# Engineering a nanobody against a Campylobacter Rha family regulator

The target was an Rha family transcriptional regulator from Campylobacter sp.

Target sequence: MSKFIVEYDGTPSVSHTIIAQNTDNEVSSVKRLIDNHLSDFEEFGVLGFEIVKPLNTELGGRPSKIYYLNKPQATLLLA

Starting nanobody, numbered sequentially along the chain: DVQLVESGGGSVQAGGSLRLSCAASGKTDSLYLMGWFRQAPGKEREGVAAGTTGSGFTYYADSVKGRFTVSLDNAENTVYLQMNSLKPEDTALYYCAASERGPFNPFPPKNWDYWGQGTQVTVSS

The two are predicted to dock like this:
Amino acid sequence: MSKFIVEYDGTPSVSHTIIAQNTDNEVSSVKRLIDNHLSDFEEFGVLGFEIVKPLNTELGGRPSKIYYLNKPQATLLLA
Amino acid sequence: DVQLVESGGGSVQAGGSLRLSCAASGKTDSLYLMGWFRQAPGKEREGVAAGTTGSGFTYYADSVKGRFTVSLDNAENTVYLQMNSLKPEDTALYYCAASERGPFNPFPPKNWDYWGQGTQVTVSS
Repeated sequence: MSKFIVEYDGTPSVSHTIIAQNTDNEVSSVKRLIDNHLSDFEEFGVLGFEIVKPLNTELGGRPSKIYYLNKPQATLLLA
Repeated sequence: DVQLVESGGGSVQAGGSLRLSCAASGKTDSLYLMGWFRQAPGKEREGVAAGTTGSGFTYYADSVKGRFTVSLDNAENTVYLQMNSLKPEDTALYYCAASERGPFNPFPPKNWDYWGQGTQVTVSS
């Protein structure tokens, strides 16, 4: 079992941030790919995500969306 | 919070059509899913159809595919269910639901945050 697989809503998944790190891509570039092709990923299930706020909001950080992809969604992203 | 108000229920004969509407009000900017569930007497609540507020992608239970169409009007925060070719087994209390979460499977009721009071649909043979 890969240490990068986590359970999201009862389903084995992987975050887009882990995928970016393990493919030597920028996290923002991977997220943008998902954001620009939502319906392609949604074909394999409703997109899972969390909204994560910055640790220190005084620095002006925006909440960020972390996608959790099931197996077919992750396969699509890597193709 | 979010409040959901259904309308459009009623009685029709088999083969007929009905269109349900559900207006959302309150803190609606964070909603990701809107959709419809139903509960027939003696049965558990089941998912019927759902749509995503962003891309408008839709999901249908097998029993309604090709007959029902869910659609969203994001400007009005309203979800619709067009029900065609109605059958007596479609008789149920229909609930509007909405969620801020993105579950992989939208059909379990536990994955939905907000619920309406329901509108009755009765299909006679």

All structures and outcomes here were computed, so every statement about binding is a prediction rather than a measurement.

## Round 1: G102L

In the nanobody's CDR3, G102 made a backbone hydrogen bond to target Y8. Its replacement with leucine was disfavored by the calculation, and the variant could not be placed reliably on the target. Glycine may allow a close approach or a backbone conformation that leucine cannot.

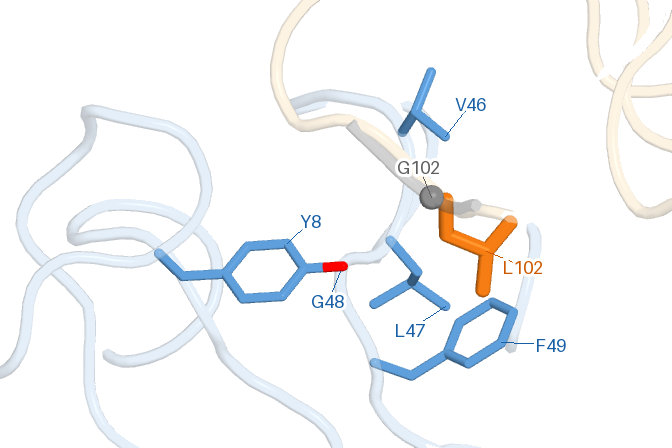
G102L (old side chain gray, new orange) is overlaid on the parent's pose beside target Y8, G48 and F49 (blue). Here and below, any dashes link polar atoms that lie close in one sampled model; the text follows the consensus of the predictions, so the two can differ.

## Round 2: P103W

The neighboring P103 only grazed target D9 and V46. With tryptophan here, the modelled interface improved, and the variant became the parent. The indole rested against target D9, suggesting that its broad face used surface that proline had left largely uncovered.

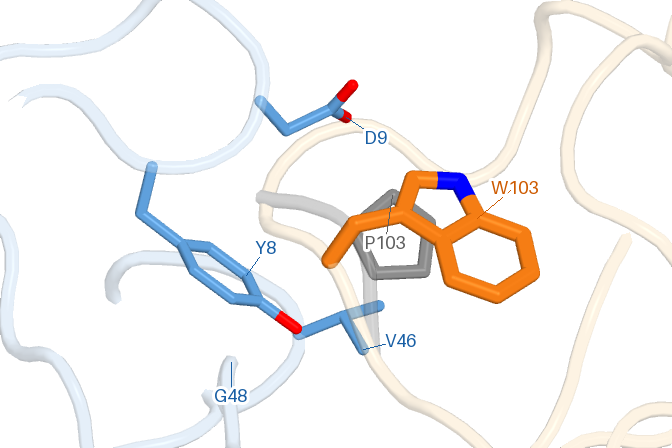
P103W is shown with target Y8, D9, V46 and G48.

## Round 3: F57R/F104R/P106V

F57 in CDR2 lay against target S39, E42 and E43. In CDR3, F104 touched target Y8, T11, S13 and Y68 through N70, while P106 met target V46. Predicted affinity was far lower for the variant, which had no dependable binding geometry. Burying a charge in place of the F104 ring was a plausible cause, though it was not tested alone.

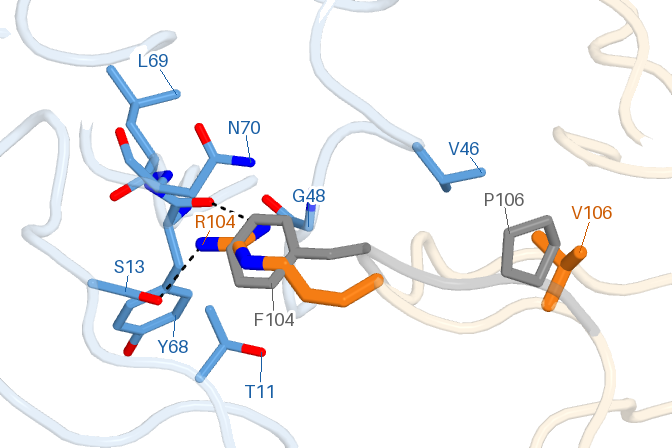
F104R and P106V are shown with target T11, S13, V46 and Y68.

## Round 4: Y32H/R101M/K110F

Y32 in CDR1 contacted target V46 and F49 and hydrogen-bonded to target E42 and the L47 backbone. The nanobody's R101 and K110 only brushed target F49 and D9, respectively. These replacements were predicted to be very harmful, leaving the complex uncertain. Histidine may have been too short to span the tyrosine's partners.

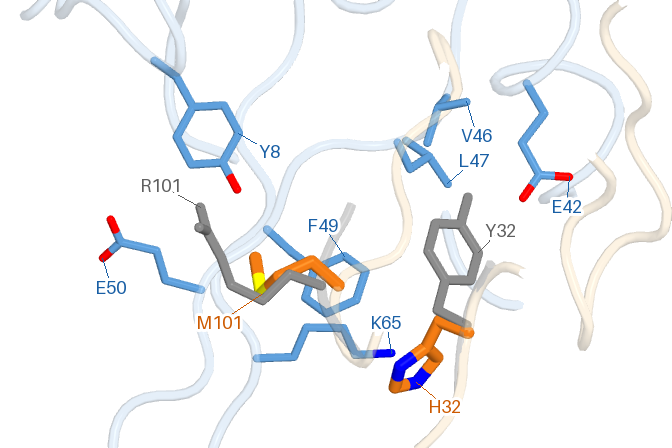
Y32H and R101M are overlaid on the parent's pose near target E42, L47, F49 and E50.

## Round 5: Y32T/S55D/G102A

Alongside Y32 and G102, this round changed S55 in CDR2, which touched target S39 and hydrogen-bonded to target E42. The calculation strongly disfavored the combination and gave no trustworthy pose. Each replacement had a possible cost: threonine removed a ring, aspartate put negative charge beside a glutamate, and alanine restricted the backbone.

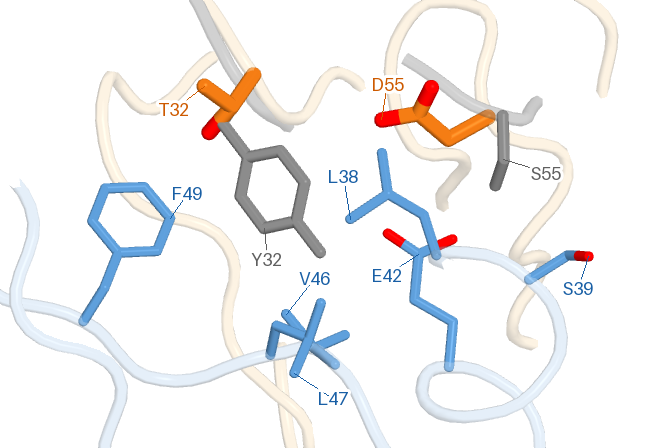
Y32T and S55D are overlaid on the parent's pose near target S39, E42, V46 and F49.

## Round 6: F104L/P106R/K110L

This set altered F104 at its broad contact site, P106 beside target V46, and K110 near target D9. The modelled interface deteriorated sharply, and the nanobody's position became unreliable. Leucine may have filled the ring's space poorly, or arginine may have been ill suited to the nonpolar valine.

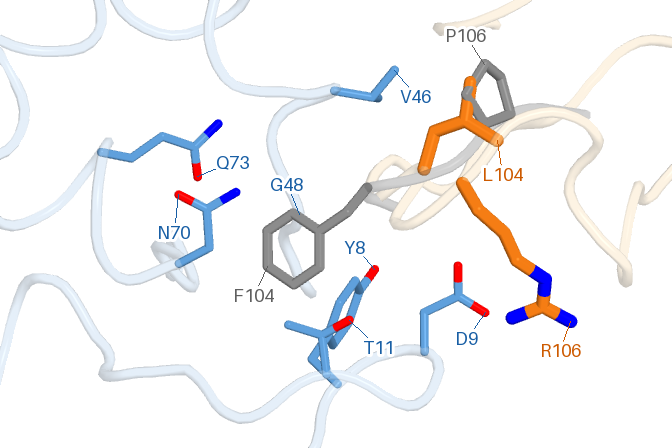
F104L and P106R are shown with target Y8, T11, V46 and N70.

## Round 7: F104T

F104, whose ring reached from target Y8 to N70, was now replaced alone. Threonine was predicted to be very harmful, and no credible complex emerged. Because the replacement was isolated, it marked F104 as an anchor, probably because a small polar side chain could not fill its site.

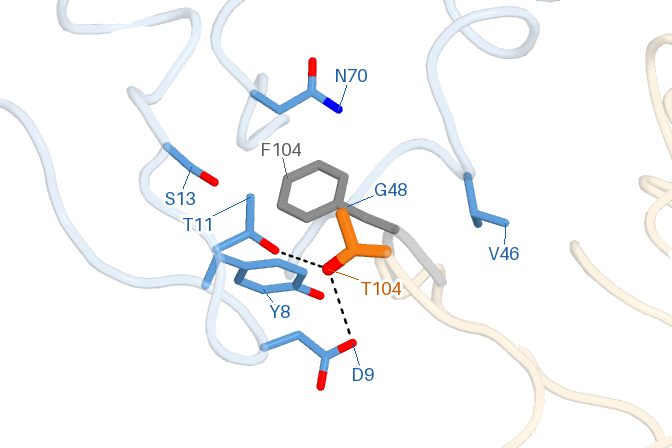
F104T is shown with target Y8, T11, S13 and N70.

## Round 8: Y32S/F57Y/E100D

The replacements affected Y32, which bridged target E42 and F49; F57, which lay over target E42; and E100, at the fringe of target F49. Predicted affinity fell steeply, with no well-defined pose. As the other changes were conservative, loss of the Y32 ring was the likeliest explanation.

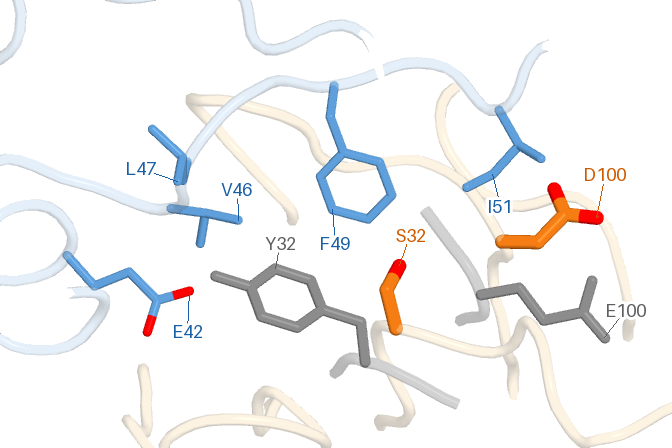
Y32S and E100D are shown with target E42, V46, F49 and I51.

## Round 9: G54V/F57N/P106V

G54 in CDR2 had no persistent target contact, F57 covered target S39, E42 and E43, and P106 touched target V46. The calculation favored this combination, which became the parent.

V54 now nestled against target L38 and E42, N57 hydrogen-bonded to the target E42 backbone, and V106 kept the contact with target V46. The nanobody's Y32 also gained contacts, although L33 and Y59 lost some. New nonpolar contact at position 54 may have helped, but no replacement could be credited individually. The presence of P106V here suggested that the arginines had caused the loss in round 3.

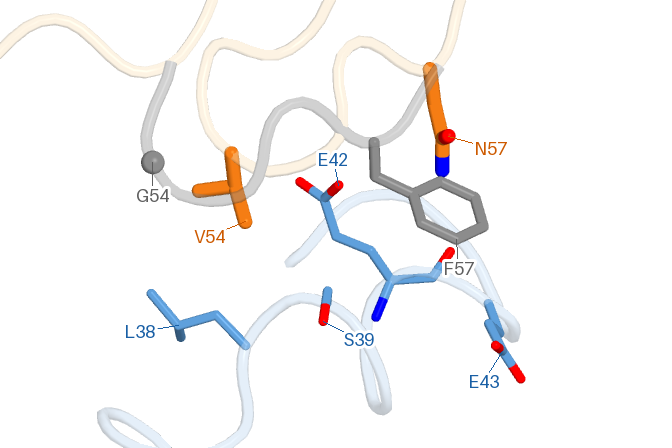
F57N and G54V are shown with target L38, S39, E42 and E43.

## Round 10: T52V/F104I/V106A

In the new parent, T52 hydrogen-bonded to target E42 and V106 touched target V46. F104 lay against target Y8, T11, S13, G48 and N70, with a backbone hydrogen bond to target D9. The modelled interface deteriorated badly, and the binding mode became uncertain. Losing a hydroxyl, a ring and some nonpolar bulk could all have contributed.

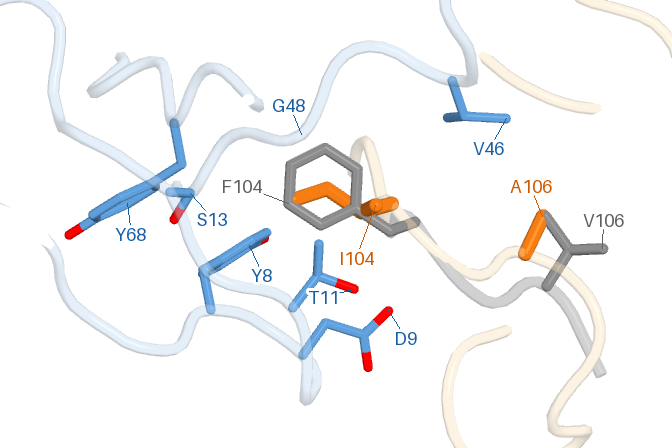
F104I and V106A are shown with target Y8, T11, S13 and V46.

## Round 11: S55G

S55 hydrogen-bonded to target E42 through both its backbone and its side chain. With glycine, predicted affinity was lower. The backbone bond survived and the nanobody's N57 gained a bond to E42, but W103 and V106 in CDR3 lost contacts. The serine hydroxyl probably helped hold the nanobody in position against the glutamate.

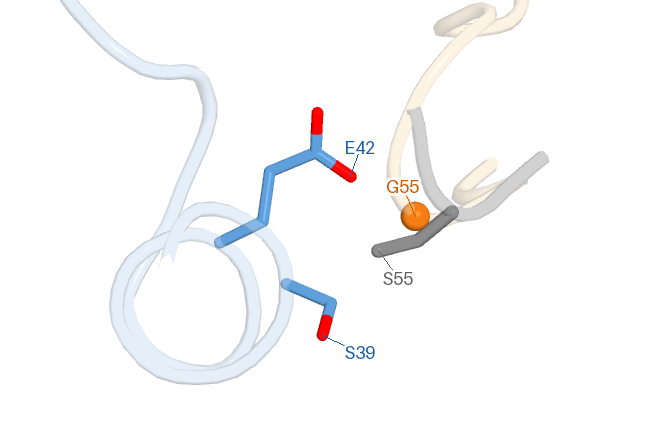
S55G is shown with target S39 and E42.

## Round 12: S99T/E100K/W112Y

The nanobody's S99 and W112 had no stable target contacts, and E100 only skimmed target F49 and I51. Together the replacements were predicted to be helpful, and they were carried forward.

The new residues were just as peripheral. Elsewhere, F104 gained contact with target L47, while W103 and N111 lost hydrogen bonds to the target. These contacts did not explain the gain, which might have reflected loop shape or charge.

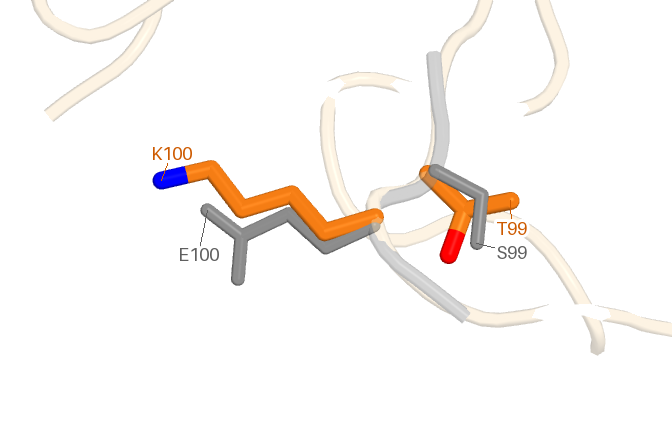
E100K and S99T are shown, with no target residue close enough to be drawn.

## Round 13: Y32H/V54T/S55L

Y32, V54 and S55 all contacted target E42, with Y32 also reaching target V46, L47 and F49, and V54 reaching target L38. The variant was strongly disfavored by the calculation.

H32 retained only target F49. T54 formed a hydrogen bond to target E42 but left L38, and L55 touched target S39 and E42 without hydrogen bonding. The nanobody's T52 and N57 also lost their bonds to E42. One new bond apparently could not make up for dismantling this network.

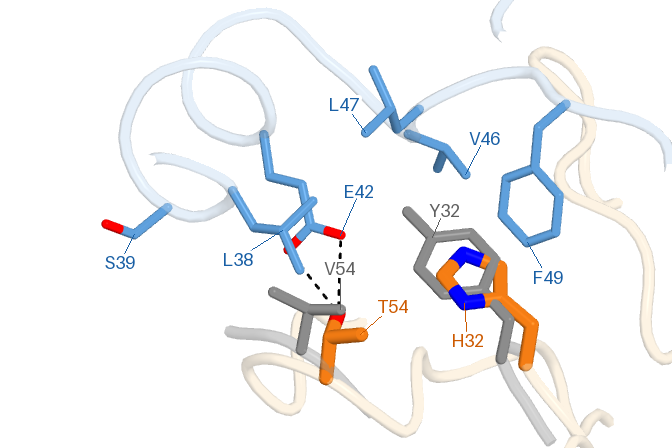
Y32H and V54T are shown with target L38, E42, V46 and F49.

## Round 14: Y59L/R101L/V106F

Y59 and V106 both rested on target V46, while R101 by now formed a salt bridge with target E50 and a hydrogen bond to target Y8. Predicted affinity dropped greatly, and the model found no convincing placement. Leucine could not reproduce the arginine's polar interactions, and phenylalanine may have crowded the target valine.

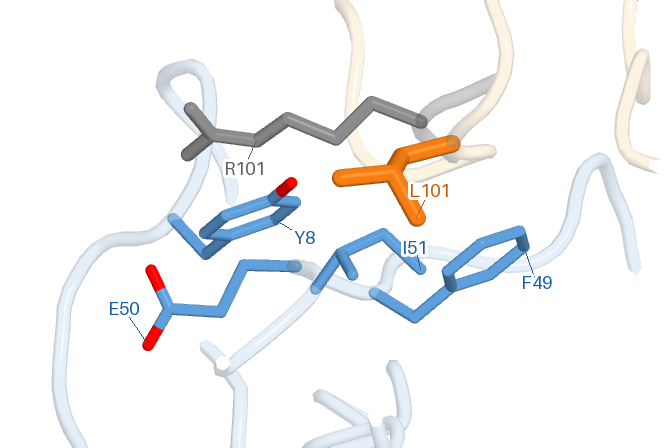
R101L is overlaid on the parent's pose near target Y8, F49, E50 and I51.

## Round 15: F104Y

This replacement added only a hydroxyl to the F104 ring, which sat among target Y8, T11, S13, L47, G48 and N70. The modelled interface deteriorated. Y104 hydrogen-bonded to target S13 and the backbones of Y68 and N70, but the nanobody's R101 and V106 lost contacts. Accommodating the hydroxyl may have shifted CDR3 at a cost greater than the new bonds repaid.

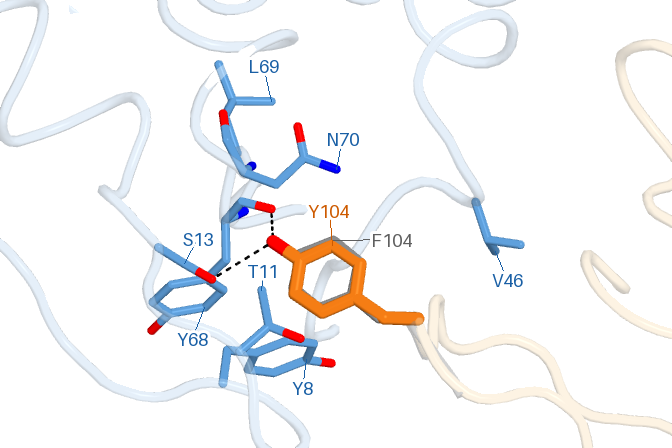
F104Y is shown with target T11, S13, Y68 and N70.

## Round 16: N57R/W103P/F104P

N57 bonded to the target E42 backbone, W103 lay against target Y8 and D9, and F104 occupied its anchoring site. The set was predicted to be severely harmful.

R57 kept the backbone bond, but P103 made only glancing contact and P104 no longer reached target S13 or N70. The nanobody's G102 also lost its bond to target Y8. Consecutive prolines probably distorted the loop as well as removing its aromatic surface.

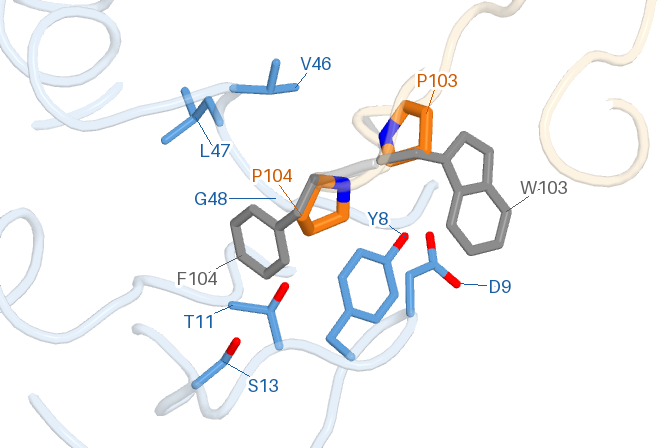
F104P and W103P are shown with target Y8, D9, T11 and S13.

## Round 17: N57F/F104W/N105Q

Here N57, bonded to the target E42 backbone, and the F104 anchor were replaced along with N105, whose backbone bonded to target D9. Predicted affinity was much lower.

F57 lay against target E42 and E43 without the hydrogen bond, W104 reached target Y68 and L69, and Q105 added bonds to target D9. However, neither W103 nor W104 touched target Y8, and V106 left target V46. The larger ring may have displaced the loop, although its effect was not isolated.

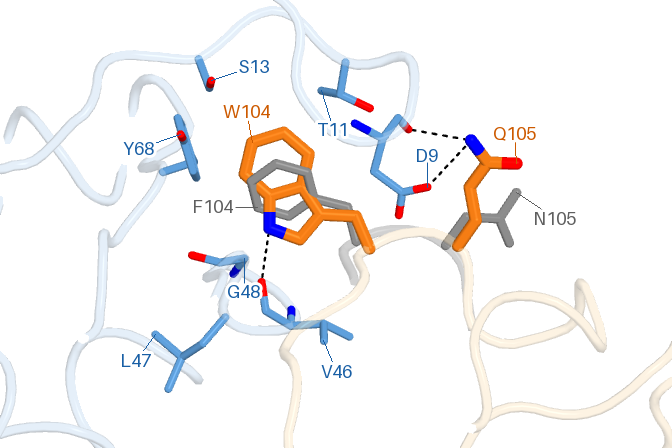
F104W and N105Q are shown with target D9, T11, S13 and Y68.

## The final design and what the target favors

The best design was the parent from round 12, carrying G54V/F57N/S99T/E100K/P103W/V106 in place of P106, together with W112Y. Its interface was modelled with confidence, and its predicted affinity was far higher than that of the starting nanobody.

Final sequence: DVQLVESGGGSVQAGGSLRLSCAASGKTDSLYLMGWFRQAPGKEREGVAAGTTVSGNTYYADSVKGRFTVSLDNAENTVYLQMNSLKPEDTALYYCAATKRGWFNVFPPKNYDYWGQGTQVTVSS

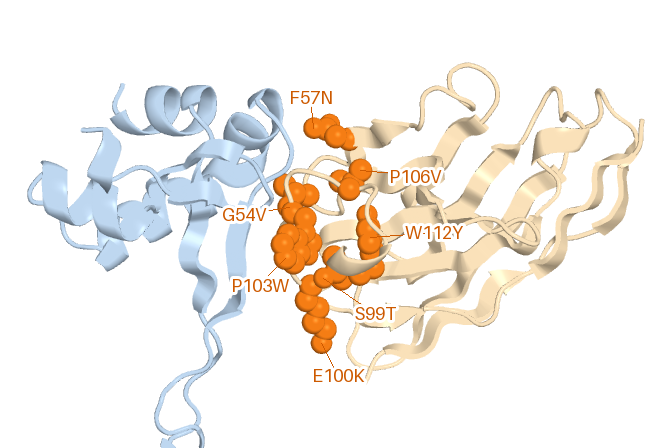
The final complex is shown with the target pale blue, the nanobody pale orange and the side chains that differ from the start as orange spheres.

In CDR3, the predictions favored phenylalanine at position 104, against target Y8, T11, S13 and N70, with tryptophan at 103 and glycine at 102. Single replacements supported each choice. The best model also had nanobody R101 paired with target E50, and Y59 and V106 covering target V46.

Around target E42, the predictions favored hydrogen-bonding side chains on the nanobody: Y32, T52, S55 and N57, with nonpolar V54 reaching target L38. Only S55 was tested alone, but every variant lacking Y32 was strongly disfavored.

The calculations argued against shrinking or enlarging the F104 ring, adding bulk at position 102, and removing the hydroxyls around target E42. Extra hydrogen bonds were not enough to raise predicted affinity when established contacts were lost.